# Lecture notes: a nanobody against Glutaredoxin-3

The target is Glutaredoxin-3 from an unclassified member of the Planctomycetota.

Target sequence: MKAEIYTWSYCPFCIRAKELLDQRGVAYDEHVMDGKDAELGEVKRKFDHGTVPIVLLDGEFIGGFSELQAVDRAGGLKD

Starting nanobody, numbered sequentially along the chain: QVQLQESGGGLVQAGGSLRLSCAASGNISYFGNVGWYRQAPGKEREFVAAIDKDGNTLYADSVKGRFTISRDNAKNTVYLQMNSLKPEDTAVYYCASLDPEYWGQGTQVTVSS

The predicted pose of the binder on its target:
């Protein structure tokens, strides 16, 4: 599986989301949104999600860090 | 814009406790992911603790078990309960929103031996 994640560089929850993906061996593409406030605003409206990280698994929006953790607890993060 | 105001700092003896508050005003939609950071003289600013909208928390290893971050969404306020304080906890403590990044002015915490 492959993840896509929108992040802010100093956001601890973004750091933790990437660590979880690394621990599970899930490859991901990261979109660093520092300095791209307008673009990040459009992504937030697109997914109706007001905070980073914004996480997609195999192209499906799942939420932020807490939703990624829930997927992991259910055994859904498979390399 | 969100405006962040820290309070609750002060002078305390080692082993003591303080509770810091971070009150948000203005555009509270930016008060989602909130963190506490600290900077001691001559050192880089370091992460202390963070809390998200759902109440999930993260802590730096140096403060785990001693500090507790919490939030009161009705008051748009985040708290940092600091127990078992040590002289090395002496720093200016900053509240920050983390998406987008806005900082408070800081509150001084001084822990004497």
């Amino acid at each position: 599986m492959k993840a896509e994640i929108y992040t802010w560089s100093y956001c601890p929850f973004c750091i933790r989301a990437k660590e979880l993906l690394d621990q599970r061996g899930v490859a991901y593409d990261e979109h660093v949104m520092d300095g791209k406030d307008a673009e990040l605003g459009e992504v937030k409206r697109k997914f109706d999600h007001g905070t980073v990280p914004i996480v997609l698994l195999d192209g499906e929006f799942i939420g932020g860090f807490s939703e990624l953790q829930a997927v992991d607890r259910a055994g859904g993060l498979k390399d | 814009q969100v405006q962040l105001q820290e309070s609750g700092g002060g002078l305390v003896q080692a082993g003591g406790s303080l509770r810091l508050s971070c009150a948000a005003s203005g555009n509270i939609s930016y008060f989602g992911n909130v963190g506490w950071y600290r900077q001691a003289p001559g050192k880089e600013r370091e992460f202390v603790a963070a809390i998200d909208k759902d109440g999930n928390t993260l802590y730096a290893d140096s403060v785990k078990g001693r500090f507790t971050i919490s939030r009161d969404n009705a008051k748009n306020t985040v708290y940092l309960q600091m127990n078992s304080l040590k002289p090395e906890d002496t720093a200016v403590y900053y509240c920050a929103s983390l998406d987008p990044e806005y900082w408070g002015q800081g509150t001084q915490v001084t822990v004497s031996s």

Every structure and every outcome below comes from computation, not from an experiment, so all statements about affinity are predictions.

## 1. N33D

The first edit, N33D, is in CDR1 of the binder. In the starting design, which is the first parent, N33 packs against F13 and T51 of the target, and its side chain hydrogen-bonds to the backbone of V52.

The edit is expected to reduce affinity, so the starting design remains the parent. The model does not place D33 reliably, so its contacts can't be read. The two side chains are close in size, but aspartate is negatively charged where asparagine is neutral. A likely reason is that this spot suits a neutral polar group better than a charged one.

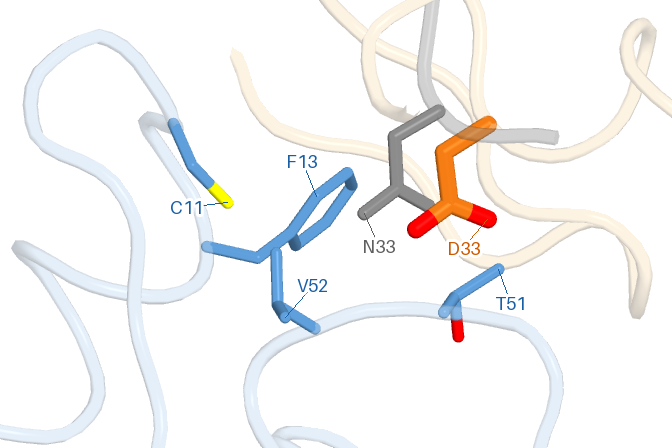
Close-up of N33D, with the old side chain in gray, the new one in orange and target residues C11, F13, T51 and V52 in blue. These views use one predicted model apiece and draw its polar contacts as dashes; only those that persist from model to model count as bonds in the text.

## 2. T57Q

T57 is in CDR2 of the binder. In the parent it makes no lasting contact with the target. The edit T57Q replaces it with a longer side chain that is also polar and uncharged.

The predicted effect is close to nil, and the parent is kept. The position of Q57 is uncertain in the model. A small effect is what one might expect where the original residue has no steady partner to lose.

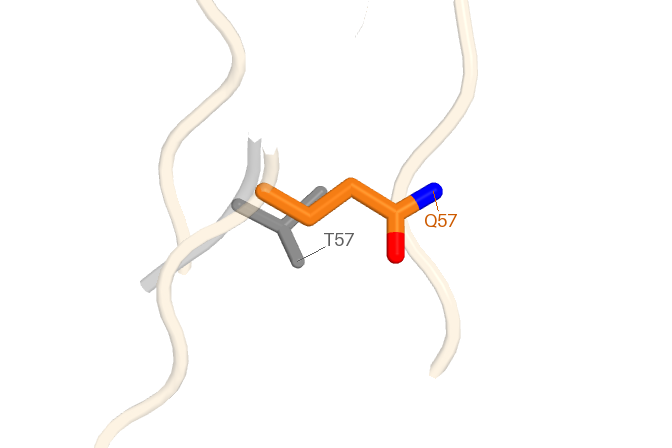
Close-up of T57Q, where no target residue is near enough to be drawn.

## 3. Y30I + P100G

This design combines two edits. Y30, in CDR1, has no steady contact with the target. P100, in CDR3, packs against the target's W8.

Together the edits are predicted to be strongly advantageous, and this design becomes the new parent. I30 still has no steady partner, and G100 only grazes W8. The gains appear at other binder residues: Y37 now packs on W8, K53 forms a salt bridge with E67, and N56 reaches F13. There are losses too, as N33 gives up F13 and its hydrogen bond to V52, and A50 gives up F13. The new salt bridge may contribute, but the pair was never split, so neither edit can claim the credit.

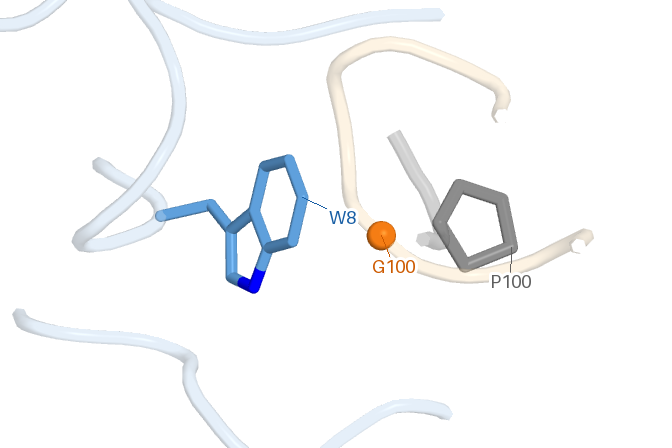
Close-up of P100G, with target residue W8.

## 4. L98I

L98 sits in CDR3 and packs on the target's F13 in the parent. The edit L98I swaps leucine for its isomer, which has the same atoms but branches at a different point.

The predicted effect is strongly negative, and the parent stays. No dependable position emerges for I98. Size and greasiness barely change, so the difference in side-chain shape is the likeliest cause, though the contacts do not show how it acts.

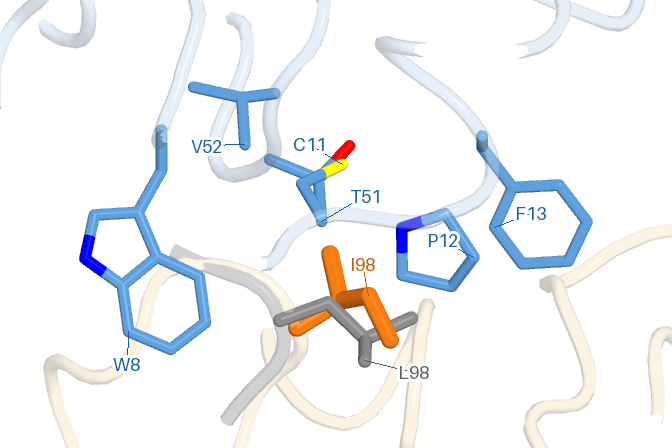
Close-up of L98I, with target residues W8, C11, P12, F13, T51 and V52.

## 5. D99W + G100V

Both edits are in CDR3. D99 packs on the target's K44 and forms a salt bridge with it, while G100 lightly touches W8. The design puts a large aromatic residue at 99 and a branched, greasy one at 100.

The pair is predicted to be severely damaging, and the parent is retained. Neither new side chain is placed with confidence. Tryptophan carries no charge to pair with K44, which probably hurts, but the share owed to each edit is unknown.

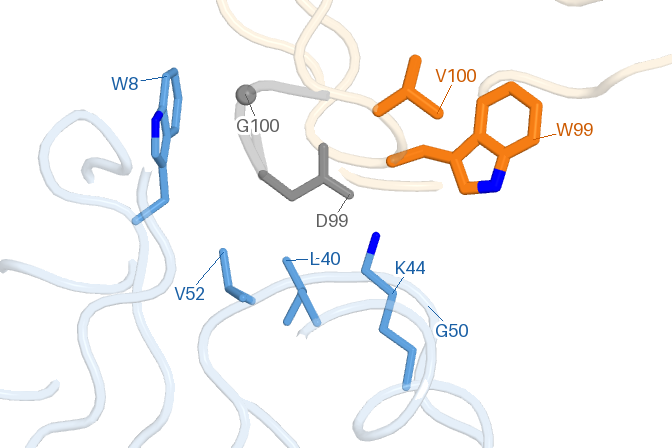
Close-up of D99W and G100V laid onto the parent's pose, with target residues W8, L40, K44, G50 and V52.

## 6. N33F + D52S

This design returns to N33 in CDR1, which now packs on the target's T51, and adds an edit in CDR2, where D52 packs on F13. Phenylalanine replaces the first and serine the second.

Affinity is expected to fall sharply, so the parent does not change. The model is unsure where F33 and S52 go. Phenylalanine is bulkier than asparagine and lacks its polar group, while serine is smaller than aspartate and uncharged. Either change could be responsible, and this design cannot separate them.

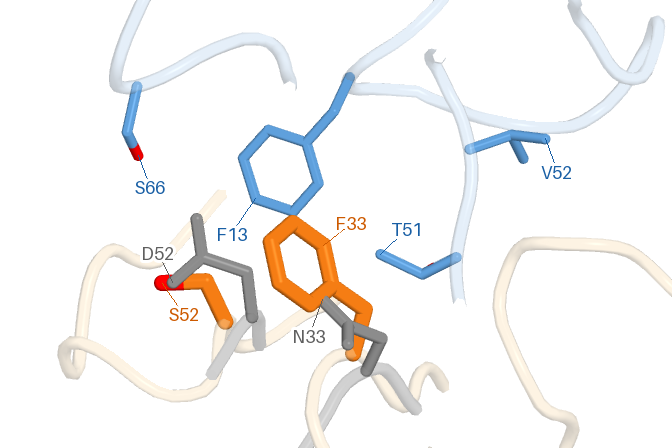
Close-up of N33F and D52S, with target residues F13, T51, V52 and S66.

## 7. A50V

A50, in CDR2, makes only light contact with P12 and F13 of the target. The edit A50V keeps the residue nonpolar and makes it larger.

On its own, this edit is predicted to be highly damaging, and the parent carries on unchanged. V50 has no trustworthy position in the model. Since polarity is much the same, the added bulk is the natural suspect: there may be little spare room beside P12 and F13.

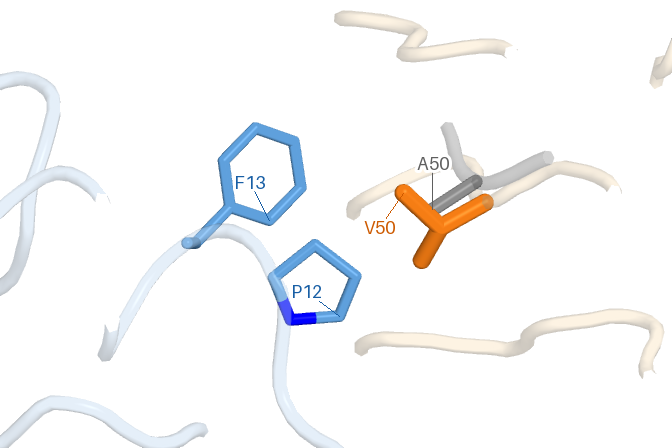
Close-up of A50V, with target residues P12 and F13.

## 8. G100D

G100 is the CDR3 glycine that skims the target's W8. The edit G100D gives this position a side chain and a negative charge.

It is expected to reduce affinity by a large margin, and the parent is kept. D100 cannot be located with confidence. Glycine has no side chain, so any replacement adds bulk, and that may be what this position resists. The added charge could also matter.

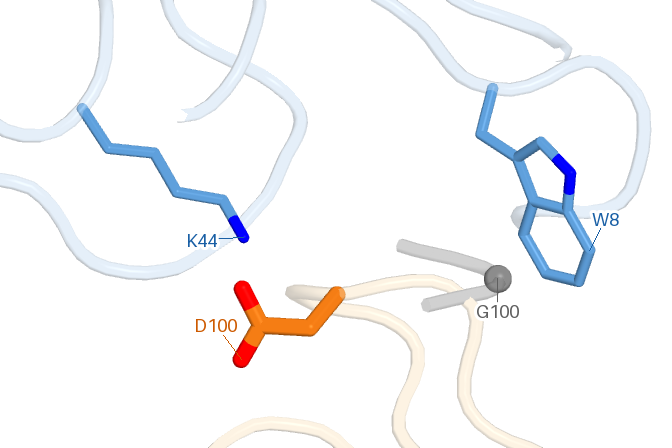
Close-up of G100D laid onto the parent's pose, with target residues W8 and K44.

## 9. L98V

L98V revisits the CDR3 leucine that packs on the target's F13. Valine is also greasy, but smaller.

The predicted effect is again strongly negative, and the parent holds its place. This time the new residue is visible: V98 packs on C11 and P12 instead of F13. Elsewhere A50 gains F13, while Y37 loses W8 and N56 loses F13. Valine's smaller size may explain the lost contact with F13. Taken with L98I, the result suggests that being greasy is not enough at this position.

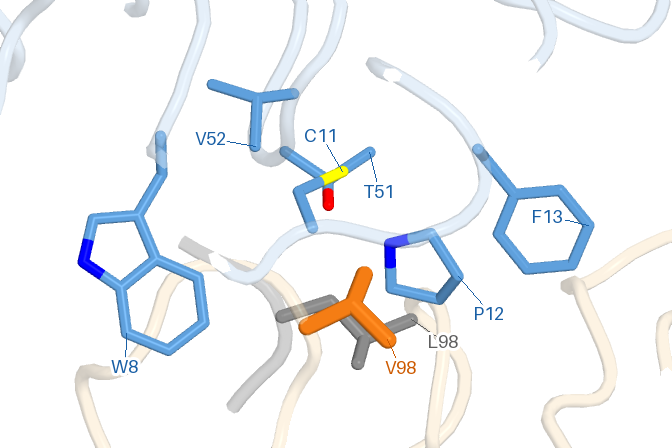
Close-up of L98V, with target residues W8, C11, P12, F13, T51 and V52.

## 10. N33L + L98F

Two positions already seen are edited together. N33, which packs on the target's T51, becomes leucine, and L98, which packs on F13, becomes phenylalanine.

The combination is predicted to be very damaging, and the parent remains. Neither new residue settles into a clear position. Leucine lacks asparagine's polar group, and phenylalanine is a bulkier aromatic in leucine's place. Both could plausibly cost affinity, but the design does not say which one does.

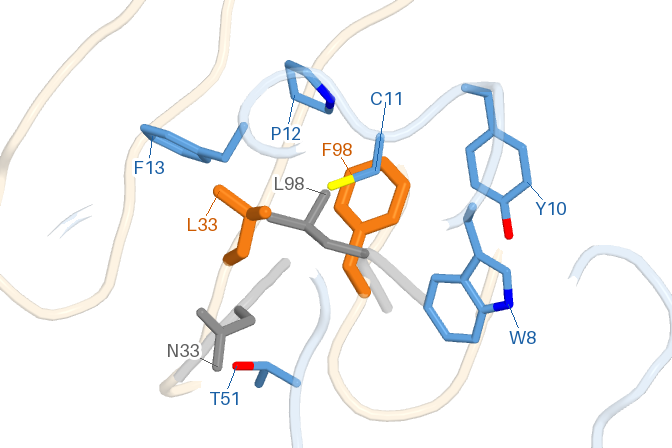
Close-up of L98F and N33L, with target residues W8, Y10, C11, P12, F13 and T51.

## 11. D52Y + K53S

These edits are neighbors in CDR2. D52 packs on the target's F13, and K53 forms a salt bridge with E67. Tyrosine and serine take their places.

A large loss of affinity is expected, and the parent stays in use. Y52 and S53 both lack a confident placement. Serine has no charge with which to hold E67, so losing that salt bridge is a reasonable part of the explanation. The larger tyrosine may add to the harm.

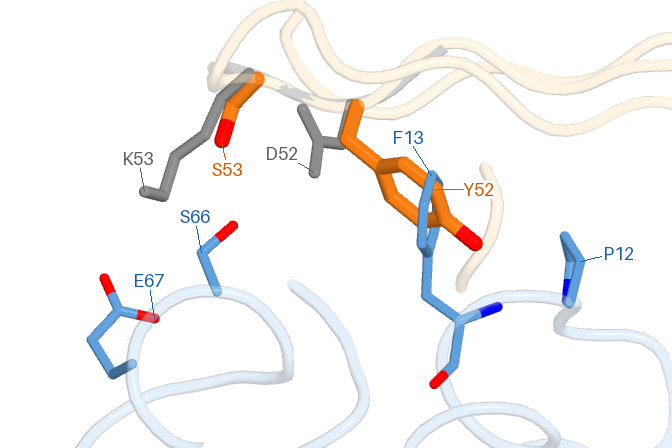
Close-up of D52Y and K53S laid onto the parent's pose, with target residues P12, F13, S66 and E67.

## 12. L58E

L58, in CDR2, packs on three target residues: P12, F13 and R16. The edit L58E exchanges a greasy side chain for a negatively charged one.

It is predicted to be advantageous, and this design becomes the new parent. E58 keeps all three contacts and adds a salt bridge with R16. Nearby, A50 now packs on P12 and F13, and D54 on S66. The likely reason is charge: glutamate is opposite in sign to R16, which leucine could not exploit.

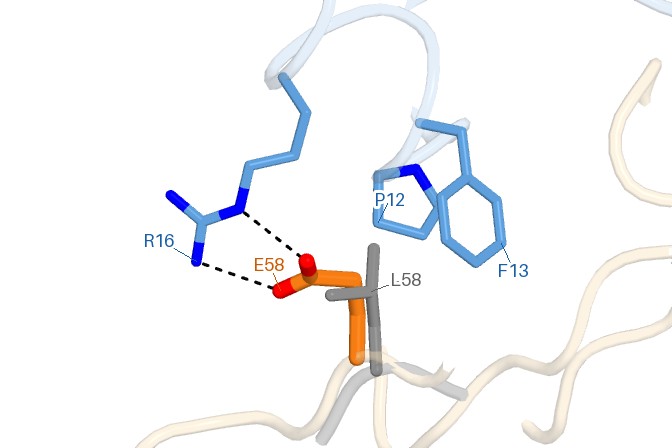
Close-up of L58E, with target residues P12, F13 and R16.

## 13. N33M

N33 still packs on the target's T51 in the new parent. The edit N33M brings in a longer, nonpolar side chain.

It is expected to reduce affinity, and the parent is not replaced. M33 keeps the contact with T51, and D99 gains one with V52. In exchange, A50 loses F13, D54 loses S66, and N56 loses its hydrogen bond to S66. Methionine lacks asparagine's polar group, which may be why it suits this site less well.

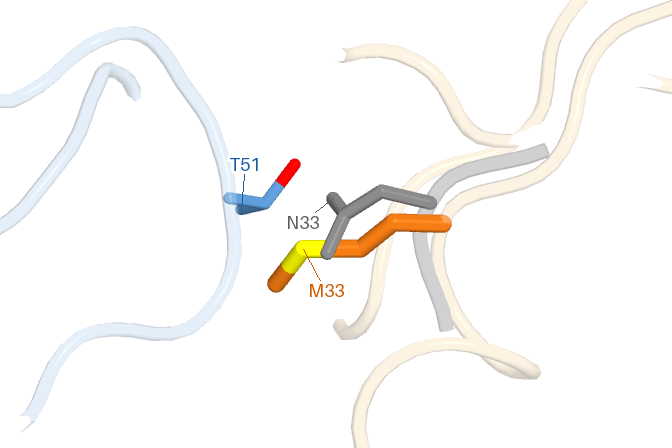
Close-up of N33M, with target residue T51.

## 14. G100E

The CDR3 glycine, still only brushing the target's W8, is edited once more. G100E adds a long, negatively charged side chain.

The edit is predicted to be severely damaging, so the parent goes forward as it was. The model gives no firm position for E100. As with aspartate, both bulk and charge are added, and either could be at fault.

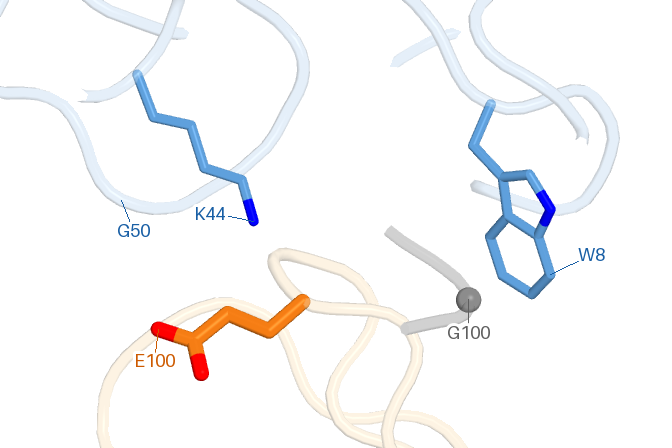
Close-up of G100E laid onto the parent's pose, with target residues W8, K44 and G50.

## 15. K53N + D99A

This design edits two charged residues at once. In CDR2, K53 forms a salt bridge with the target's E67. In CDR3, D99 forms one with K44 and packs against it. Asparagine and alanine are both uncharged.

The predicted effect is strongly negative, and the parent is unchanged. N53 and A99 are not placed reliably. Neither can form the salt bridge its predecessor made, which probably accounts for much of the loss, though not for how it divides between the two.

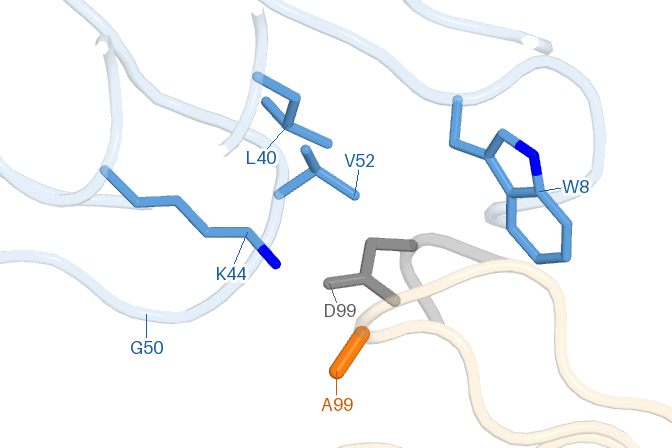
Close-up of D99A, with target residues W8, L40, K44, G50 and V52.

## 16. E101K

E101, near the end of CDR3, forms a salt bridge with the target's K44. The edit E101K reverses its charge.

The edit is expected to enhance affinity, and its design becomes the parent. K101 gives up K44 and packs on D37 instead. Lysine and D37 carry opposite charges, which may favor the new arrangement. K44 is not left alone either, since D99 still pairs with it.

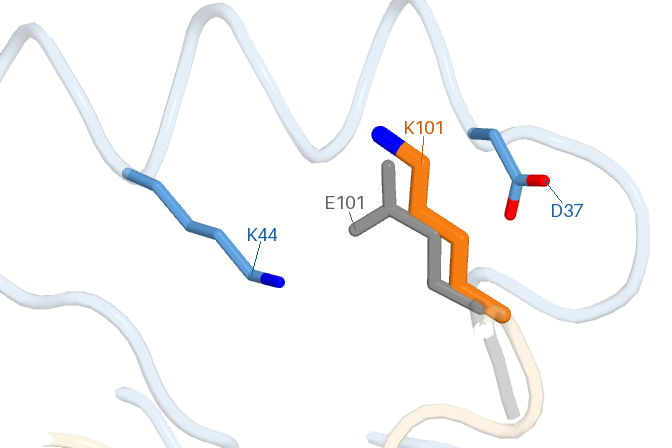
Close-up of E101K, with target residues D37 and K44.

## 17. T57Q

T57Q is tried again, now in a changed background. Here T57, in CDR2, just touches the target's F13.

The edit is predicted to be tolerated, with no real change in affinity, and the parent is kept. Q57 touches F13 just as lightly. With so little contact before or after, a neutral result is unsurprising.

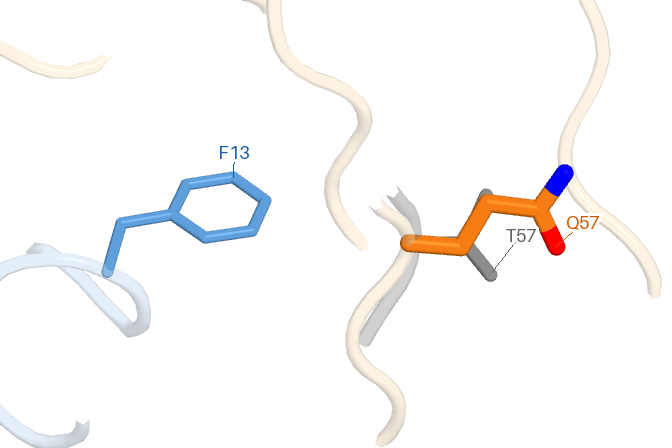
Close-up of T57Q, with target residue F13.

## The final design

The best design is the one made by E101K. It differs from the start by Y30I, L58E, P100G and E101K, and its predicted affinity is far better.

Final sequence: QVQLQESGGGLVQAGGSLRLSCAASGNISIFGNVGWYRQAPGKEREFVAAIDKDGNTEYADSVKGRFTISRDNAKNTVYLQMNSLKPEDTAVYYCASLDGKYWGQGTQVTVSS

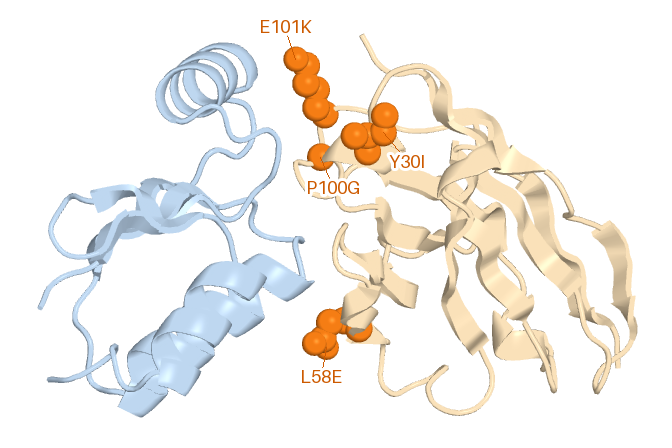
The whole final complex, with the target in pale blue, the binder in pale orange and the side chains that differ from the start as orange spheres.

## What this target wants from a binder

The predictions favor a small greasy center ringed by matched charges. At the center, the target's P12 and F13 meet binder residues 98 and 50. Position 98 favors leucine: isoleucine and valine each lose badly on their own, and phenylalanine loses in a pair. Position 50 favors alanine, as the larger valine is strongly disfavored.

Around that center, charge matters. Glutamate at 58 suits R16, and lysine at 101 suits the neighborhood of D37. Aspartate at 99 pairs with K44 and lysine at 53 with E67. Replacements at these last two positions always lose, but they were tried only alongside other edits, so the case for each is suggestive. The same caution covers D52, which packs on F13.

Position 33, beside T51, favors a neutral polar asparagine. Aspartate and methionine are each worse alone, and phenylalanine and leucine lose in pairs. Position 100, near W8, favors glycine over aspartate or glutamate, and valine fares no better in a pair. The benefit of replacing the original proline remains tied to Y30I. Position 57 matters little, at least between threonine and glutamine.

What the predictions advise against is extra bulk at 50 or 100, a change of leucine at 98, and the loss of a charge that already has an opposite partner, unless, as at 101, the new residue finds a better one.